Engineer: The target is a DUF1416 domain-containing protein from Actinomycetes.

Target sequence: MCAAPQQGGTLSGIDLSTQTVIQGSVWHDGSPVAGAYVRLLDSTDEFTAEVVTSPEGEFRFFAAPGNWKVRSLASVGKGERVVSAEVGLNETTVVIE

Starting minibinder: NFSLRRVRRLQRFVKQHVRANFEGSSAEQEVQQLVELFSRPPRSREEAIRDLREGIRILERMIELVTDSYDREQLEVQRRNLEYMLREAQ

Backbone model:
């Protein structure tokens, strides 16, 4: 475990050889956005999961390989990003306007 | 619209999320209860309703136990998503 990749906080209990993780941060005007809602939508735009960003503007999803959409909404704006995920760690950034 | 597929998908995400973020914490018992509950997917609308209600109760207990405001807000999001699914099932 201590030799496993440790990105974006703890990855304890996450097997990156078999799991697909989509993580990243939400930004507005060059600053991370805390408390933003972030939704994971599958390739047919169907809701899969929702989280809220950390004080550092970070989010994480457990998903599967394939095409996903990461959509964020906050008081300051909204935005989305298409992610082509593979097994392991997939990092992305969502800018909201 | 209600479907068992949507319920199972949400349960799987919530299970993995709670395990990854709260295993070994002061809420460890609740984590194990939720993981056990959501590891057996419902086979009917009635089972989904039962499982969603129990999952909500477990999350409510977790919300009472955590002190970090971000952890609490995150659990509230998960509770609200289960509640939405429950309303669609009823």
């Amino acid at each position: 475990m201590c030799a496993a990749p440790q990105q974006g906080g703890t990855l304890s209990g996450i097997d990156l050889s078999t799991q697909t993780v989509i993580q990243g941060s939400v930004w507005h005007d060059g600053s991370p956005v805390a408390g933003a809602y972030v939704r994971l939508l599958d390739s047919t735009d169907e809701f899969t999961a929702e989280v809220v960003t950390s004080p550092e503007g970070e989010f994480r999803f457990f998903a599967a390989p394939g095409n996903w959409k990461v959509r964020s909404l906050a008081s300051v704006g909204k935005g989305e990003r298409v992610v082509s995920a593979e097994v392991g760690l997939n990092e992305t950034t969502v800018v909201i306007e | 619209n209600f479907s068992l597929r949507r319920v199972r998908r949400l349960q799987r995400f919530v299970k993995q999320h709670v395990r990854a973020n709260f295993e070994g914490s002061s809420a460890e018992q609740e984590v194990q209860q939720l993981v056990e509950l959501f590891s057996r997917p419902p086979r009917s609308r009635e089972e989904a309703i039962r499982d969603l209600r129990e999952g909500i109760r477990i999350l409510e207990r977790m919300i009472e136990l955590v002190t970090d405001s971000y952890d609490r807000e995150q659990l509230e999001v998960q509770r609200r998503n289960l509640e939405y699914m429950l309303r669609e099932a009823q």

Analyst: All structures and binding effects here are computational predictions, not experimental measurements.

Engineer: Does the binder mutant Gln16Asn + His17Gln lose predicted affinity for the target?

Analyst: Yes, a great deal. On helix 1, the shorter Asn16 still meets target Phe62. His17 only grazes the target, whereas Gln17 rests on Phe62 and hydrogen-bonds to the target's Arg60 backbone. However, the binder shifts, and its Arg9 loses a salt bridge to target Glu46, so the new contacts may come at the expense of the overall fit. The starting design remains the parent.

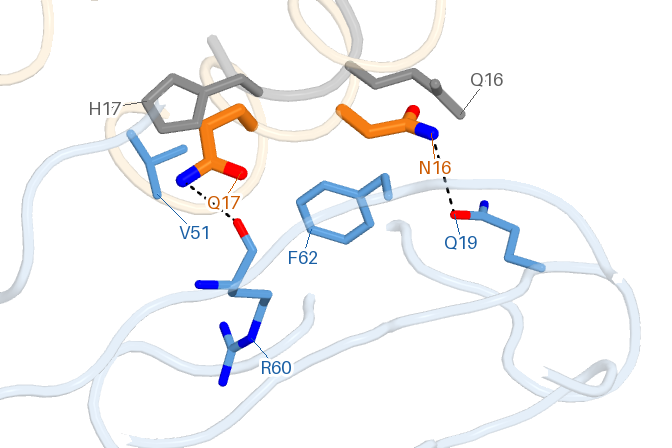
His17Gln and Gln16Asn near target Arg60 and Phe62, with old side chains gray, new ones orange and target residues blue. Here and below, any dashes link polar atoms that lie close in one sampled model; the text counts only contacts that most of the models share.

Engineer: True or false: compared with the parent, Arg5Lys + Gln74Tyr + Val77Tyr + Asn81Val changes predicted binding very little.

Analyst: False; it deteriorates sharply. In the parent, Arg5 pairs with target Glu46, while Gln74, Val77 and Asn81 line helix 4 along the target's Glu50 to Val52 strand. Two tyrosines may crowd that face, but the mutant has no reliable placement to confirm it.

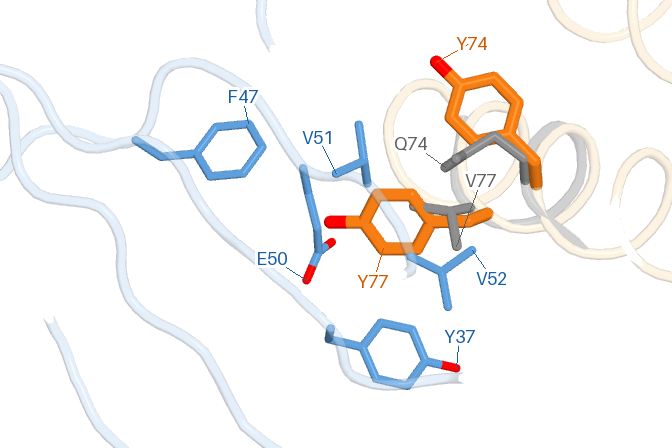
Val77Tyr and Gln74Tyr overlaid on the parent's pose, near target Tyr37, Glu50 and Val52.

Engineer: Would Phe13Met + Gln74Glu be expected to bind less well than the parent?

Analyst: Yes, far less well, and its position on the target is uncertain. The parent's Phe13, on helix 1, lies against target Ala49 and Phe61, and Gln74 hydrogen-bonds to the target's Val52 backbone. Methionine lacks the flat ring, and glutamate swaps an amide for a charge; either could be costly.

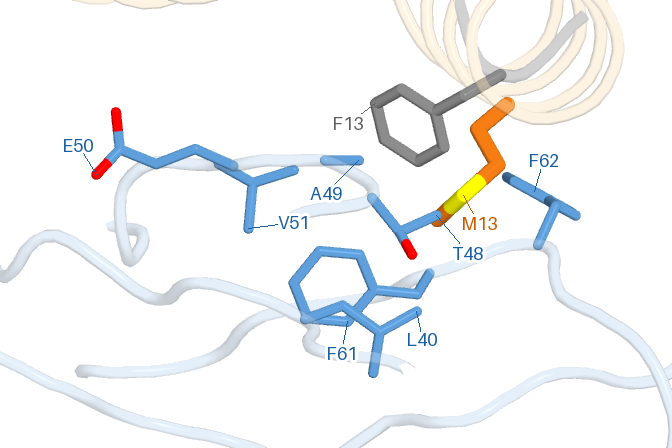
Phe13Met beside target Ala49, Phe61 and Phe62.

Engineer: Does His17Gln + Tyr70Ser + Gln74Phe + Asn81Gln lose modelled affinity?

Analyst: Yes, heavily, with no dependable complex emerging. The parent's Tyr70, on helix 4, covers target Val52 through Pro55. Serine is too small to do that, and Phe74 cannot supply glutamine's hydrogen bond. Both are plausible causes, though inseparable from the changes at 17 and 81.

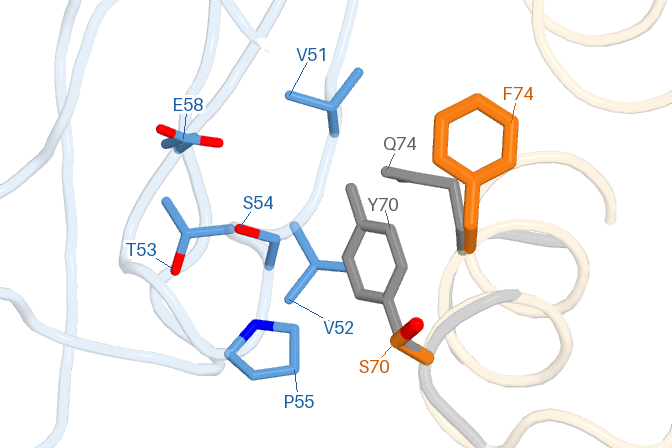
Tyr70Ser and Gln74Phe overlaid on the parent's pose, near target Val51, Val52 and Pro55.

Engineer: True or false: Arg12Asp + Gln29Glu + Leu65Ala + Tyr70Trp hardly alters predicted binding.

Analyst: False; it weakens. Positions 12, 29 and 65, on helices 1, 2 and 3, make no lasting target contact before or after. Trp70 hydrogen-bonds to the target backbone at Thr53 instead of Val52. Binder Arg9 and Asn81 also lose their bonds to target Glu46 and Glu50, respectively, which may contribute.

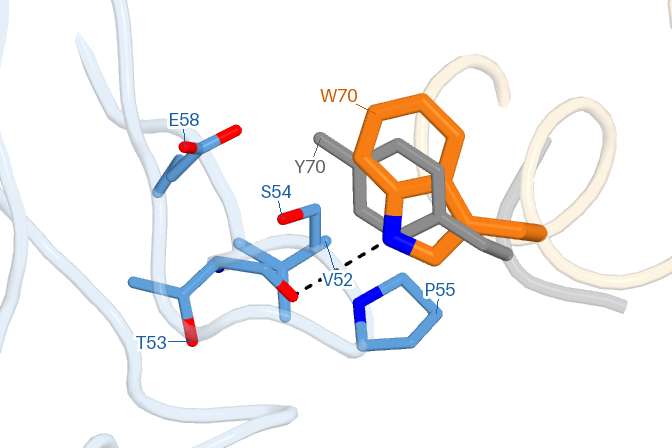
Tyr70Trp beside target Val52, Thr53, Ser54 and Pro55.

Engineer: Would Phe13Tyr alone be predicted to bind less well?

Analyst: Yes, far less well. One added hydroxyl leaves the binder without a trustworthy docking position. Phe13 sits against nonpolar target Ala49 and Phe61, so the likely reading is that this spot has neither room nor a partner for a polar group.

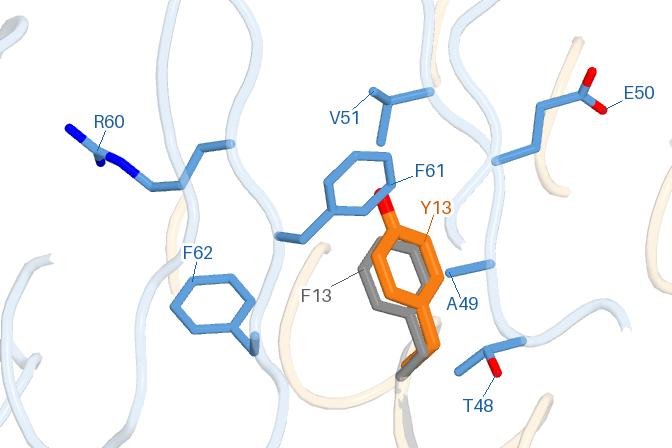
Phe13Tyr overlaid on the parent's pose, near target Ala49, Phe61 and Phe62.

Engineer: Does Leu10Met + Phe13Leu lose computed affinity?

Analyst: Yes, by a wide margin. On helix 1, Met10 settles against target Phe47, which Leu10 only brushes. But Leu13 meets target Thr48 and Phe62 instead of Ala49 and Phe61, the binder shifts, and its Tyr70 loses the hydrogen bond to target Val52. Hydrophobicity alone may not suffice at 13.

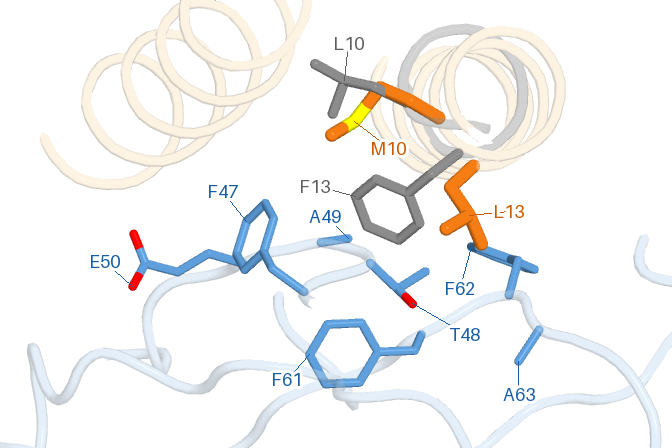
Phe13Leu and Leu10Met near target Phe47, Thr48, Ala49 and Phe62.

Engineer: True or false: Phe13Leu + Gln74Leu leaves predicted binding much the same.

Analyst: False; it falls steeply, and the mutant cannot be placed with confidence. It gives up both the ring against target Phe61 and the amide bonded to the target's Val52 backbone, probably loosening both helices.

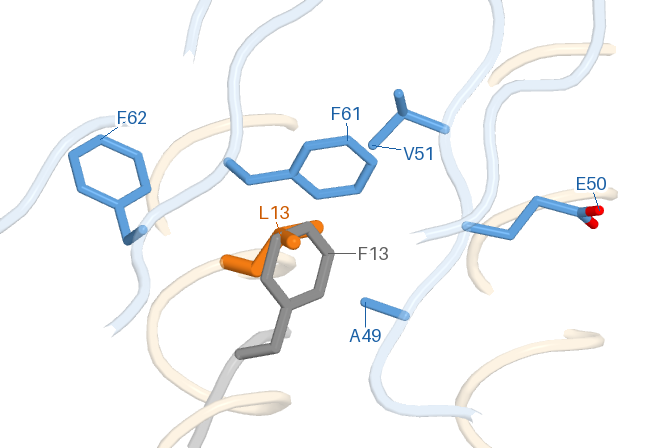
Phe13Leu near target Ala49, Val51 and Phe61.

Engineer: Would Phe13Pro + Tyr70Asp + Glu73Ile + Gln74Arg be expected to bind less well?

Analyst: Yes, much less well, with no credible bound arrangement. Proline removes the ring at 13 and tends to break helices. The other replacements change residues that all touch target Val52 in the parent, so there are several possible causes.

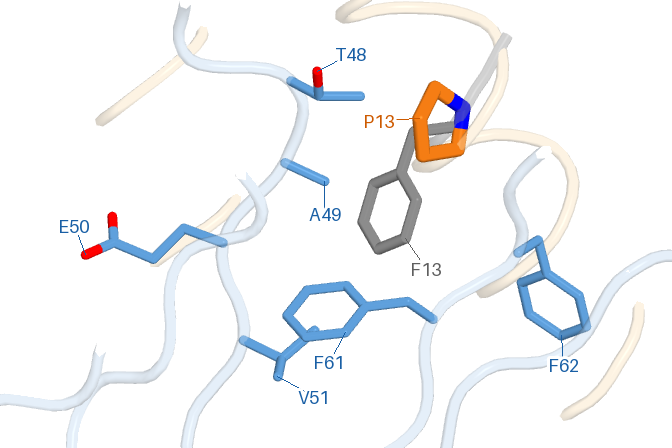
Phe13Pro overlaid on the parent's pose, near target Ala49 and Phe61.

Engineer: Does Gln16Leu + Tyr70Trp lose predicted affinity?

Analyst: No, it gains affinity in the prediction and becomes the parent. Leu16 offers target Phe62 a nonpolar surface in place of an amide, and binder Phe13 now reaches that ring too. Trp70 gives up tyrosine's backbone hydrogen bond and lies across target Ala34, Gly35 and Pro55. Better nonpolar packing seems to outweigh this and Asn81's lost bond to target Glu50, though neither replacement is tested alone.

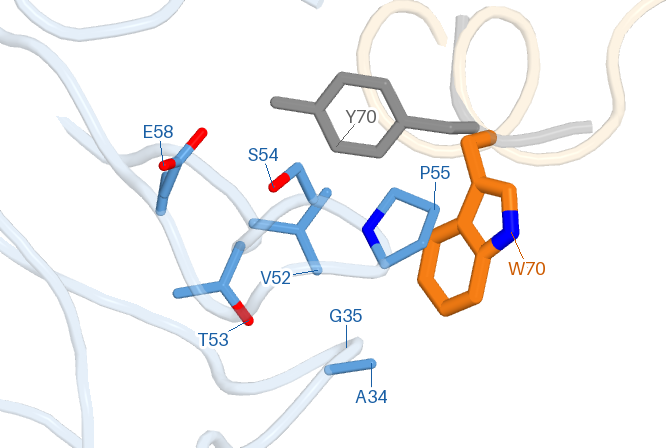
Tyr70Trp beside target Ala34, Gly35 and Pro55.

Engineer: True or false: against this parent, Arg6Phe + Val77Ala changes modelled binding very little.

Analyst: False; it deteriorates greatly. On helix 1, Phe6 lies against target Glu46, which Arg6 only skims in this parent, but offers it no opposite charge. Ala77 scarcely reaches the target strands where valine meets Tyr37, Glu50 and Val52, and binder Gln74 loses contact with target Val51. The smaller side chain may leave a gap.

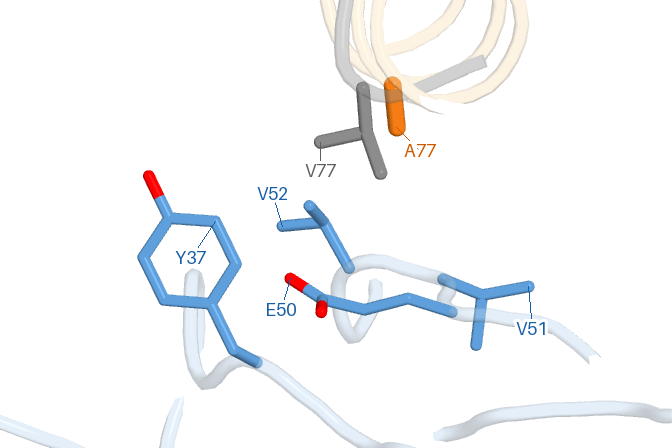
Val77Ala near target Tyr37, Glu50 and Val52.

Engineer: Would Leu16Phe + Ala20Gly be predicted to bind less well?

Analyst: Yes, far less well. Phe16 touches target Gln19 as well as Phe62, but binder Phe13 loses its hold on Phe62. A helical turn away, Gly20 gives up alanine's contacts with target Ile14 and Phe62. The larger ring may compete with Phe13, and glycine may destabilize the helix.

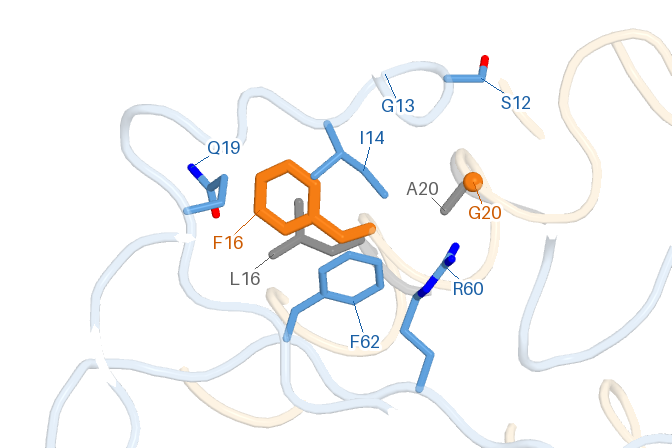
Leu16Phe and Ala20Gly near target Ile14, Gln19 and Phe62.

Engineer: Does Glu73Phe lose computed affinity?

Analyst: No, computed affinity rises, and this mutant becomes the parent. On helix 4, Glu73 hydrogen-bonds to target Tyr37 and touches Val52; Phe73 rests against both, while binder Val77 loses its Val52 contact. This lone replacement suggests that the patch prefers a broad nonpolar ring to a carboxylate, which is costly to take out of water.

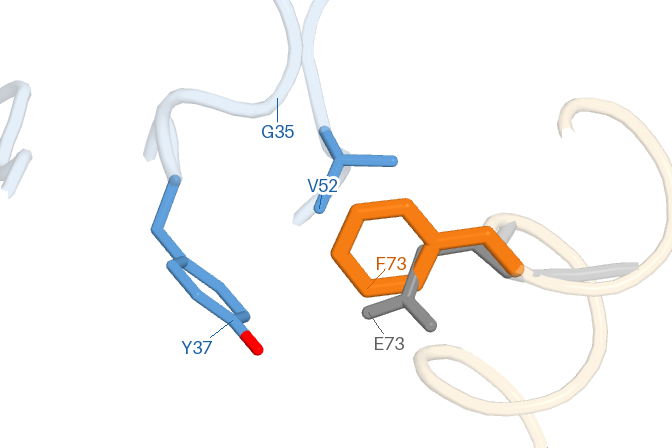
Glu73Phe beside target Gly35, Tyr37 and Val52.

Engineer: True or false: Arg5Ala + Val77Gln makes little difference to predicted binding.

Analyst: False; it drops severely, and the binding geometry is unresolved. Alanine cannot keep Arg5's salt bridge to target Glu46, and glutamine puts a longer, polar chain where valine fits against target Tyr37 and Glu50. Either might be responsible.

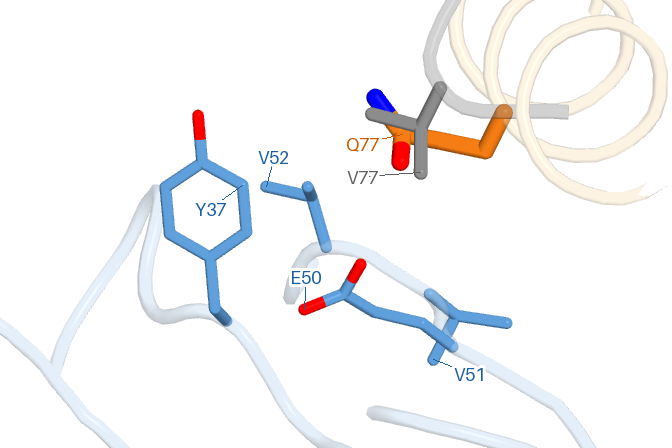
Val77Gln near target Tyr37, Glu50 and Val52.

Engineer: Would Arg6Asp + Trp70Tyr + Gln74Tyr + Val77Trp be expected to bind less well?

Analyst: Yes, much less well, and no reliable complex results. Arg6 pairs with target Glu46 in this parent, so aspartate probably brings repulsion. Position 70 reverts to the smaller ring, while bulky aromatics at 74 and 77 may push helix 4 off the target strand.

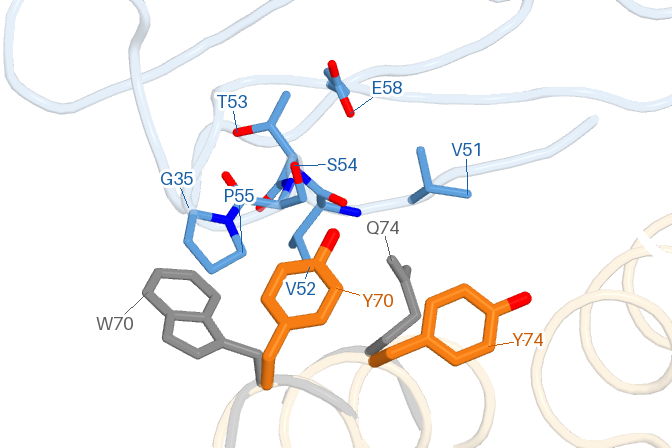
Trp70Tyr and Gln74Tyr overlaid on the parent's pose, near target Gly35, Val52 and Pro55.

Engineer: Does Leu10Thr + Arg12Lys + Leu16Ile + Asn81Asp lose modelled affinity?

Analyst: Yes, a large amount, and its placement is unclear. In the parent, Leu10 and Arg12 only graze the target, while Leu16 and Asn81 meet target Phe62 and Phe47, respectively. Beta-branched threonine and isoleucine could weaken helix 1, and Asp81 could repel target Glu50.

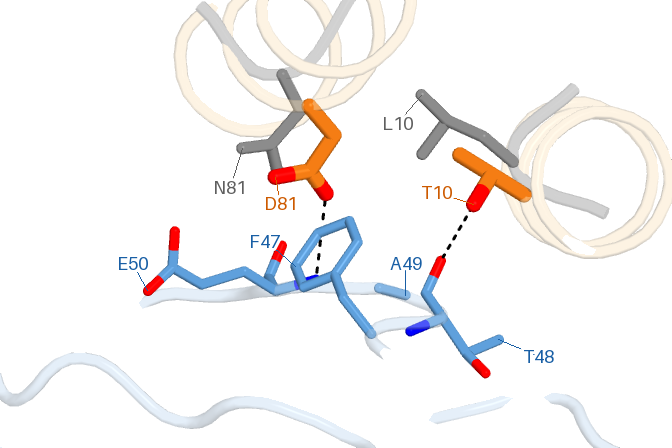
Asn81Asp and Leu10Thr near target Phe47, Thr48 and Glu50.

Engineer: True or false: Arg12Phe + Glu36Gln + Glu64Ala + Tyr84Arg changes predicted binding very little.

Analyst: False; it improves, and all four pass into the parent. Phe12 lies against target Phe62, which arginine hardly reaches. Binder Asn81 regains its hydrogen bond to target Glu50, while Arg9 loses one to target Thr48. Positions 36 and 64, on helices 2 and 3, still make no lasting contact, and Arg84 on helix 4 brings a like charge near target Arg39. Phe12 is a plausible contributor, but its effect is not isolated.

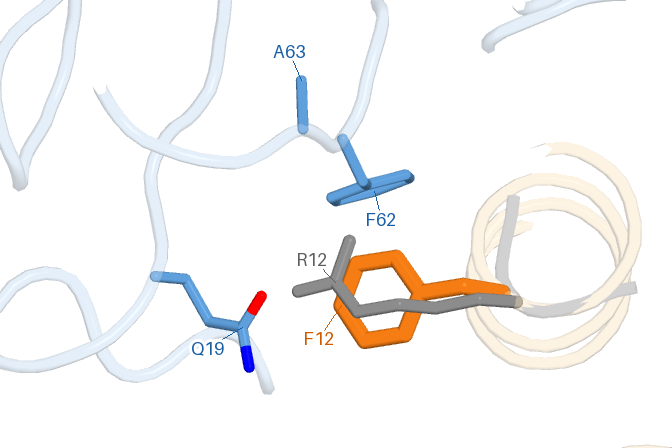
Arg12Phe beside target Gln19, Phe62 and Ala63.

Engineer: Would Lys15Gln + Leu16Glu + Glu46Arg + Phe73Glu, all on the binder, be predicted to bind less well?

Analyst: Yes, far less well. Positions 15 and 46, on helices 1 and 3, stay out of regular contact. Glu16 gains a hydrogen bond to target Gln19 but sets a charge against Phe62, and Glu73 only brushes target Tyr37 and Val52. Charging these two hydrophobic contacts probably costs more than the new bond returns.

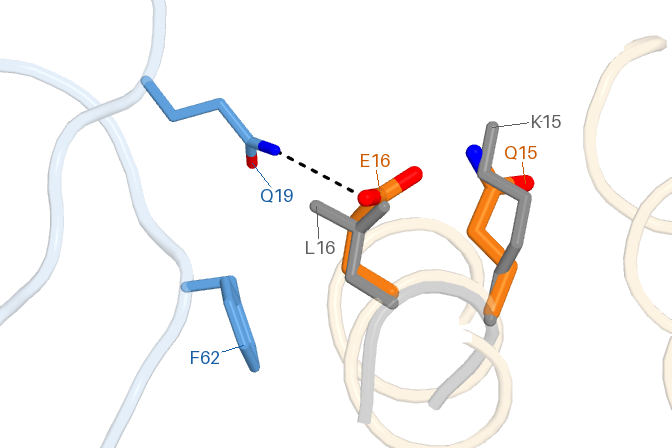
Leu16Glu and Lys15Gln near target Gln19 and Phe62.

Engineer: Does Arg6Asp + Asp71Trp lose predicted affinity?

Analyst: Yes, drastically, leaving no convincing docked structure. Asp6 again reverses the charge that pairs with target Glu46. On helix 4, Asp71 only skims target Met1, so the contacts say little about tryptophan's part.

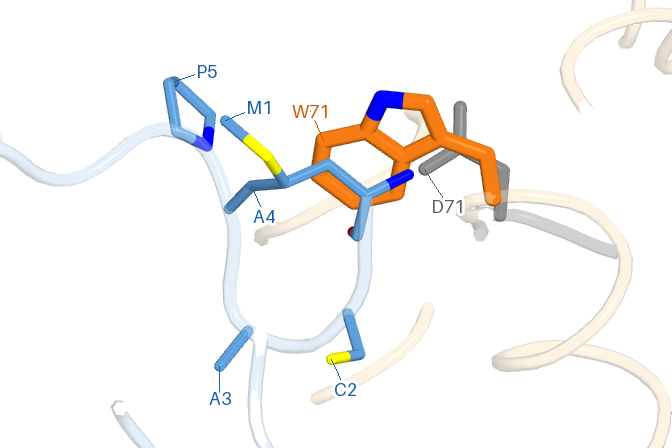
Asp71Trp overlaid on the parent's pose, near target Met1 through Pro5.

Engineer: Which design is best overall?

Analyst: The one carrying Arg12Phe + Gln16Leu + Glu36Gln + Glu64Ala + Tyr70Trp + Glu73Phe + Tyr84Arg. It is predicted to bind far better than the start, with a confidently modelled interface.

Final sequence: NFSLRRVRRLQFFVKLHVRANFEGSSAEQEVQQLVQLFSRPPRSREEAIRDLREGIRILERMIALVTDSWDRFQLEVQRRNLERMLREAQ

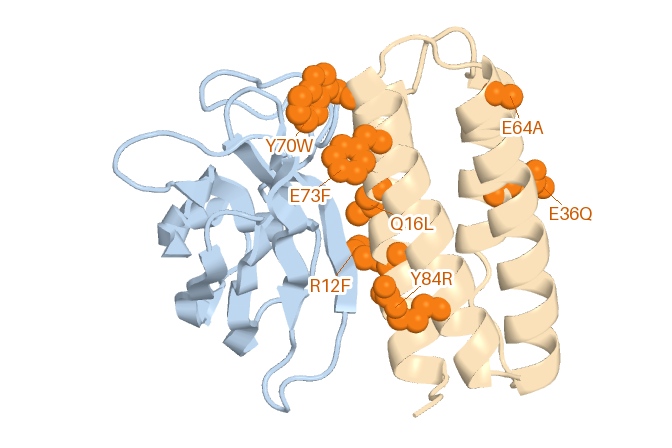
The final complex, with the target pale blue, the binder pale orange and side chains that differ from the start as orange spheres.

Engineer: What does this target want from a binder?

Analyst: The predictions favor two helices that cover its nonpolar strand surfaces while keeping polar contacts nearby. On helix 1, that means phenylalanine at 13 against target Ala49, Val51, Phe61 and Phe62, with binder Phe12, Leu16 and Ala20 surrounding Phe62. Arginines at 5, 6 and 9 complement the target's acidic loop residues Asp42 and Glu46.

On helix 4, they favor tryptophan at 70 over target Ala34, Gly35 and Pro55, phenylalanine at 73 against target Tyr37 and Val52, and a compact valine at 77. Glutamines at 74 and 78 hydrogen-bond to the target backbone, while Arg80 and Asn81 bond to target Tyr37 and Glu50, respectively.

They disfavor replacing Phe13, even with tyrosine. On the less direct evidence of combined replacements, they also argue against losing Gln74, changing the size of Val77, placing glycine at 20, or putting acidic side chains at 6, 16 or 81.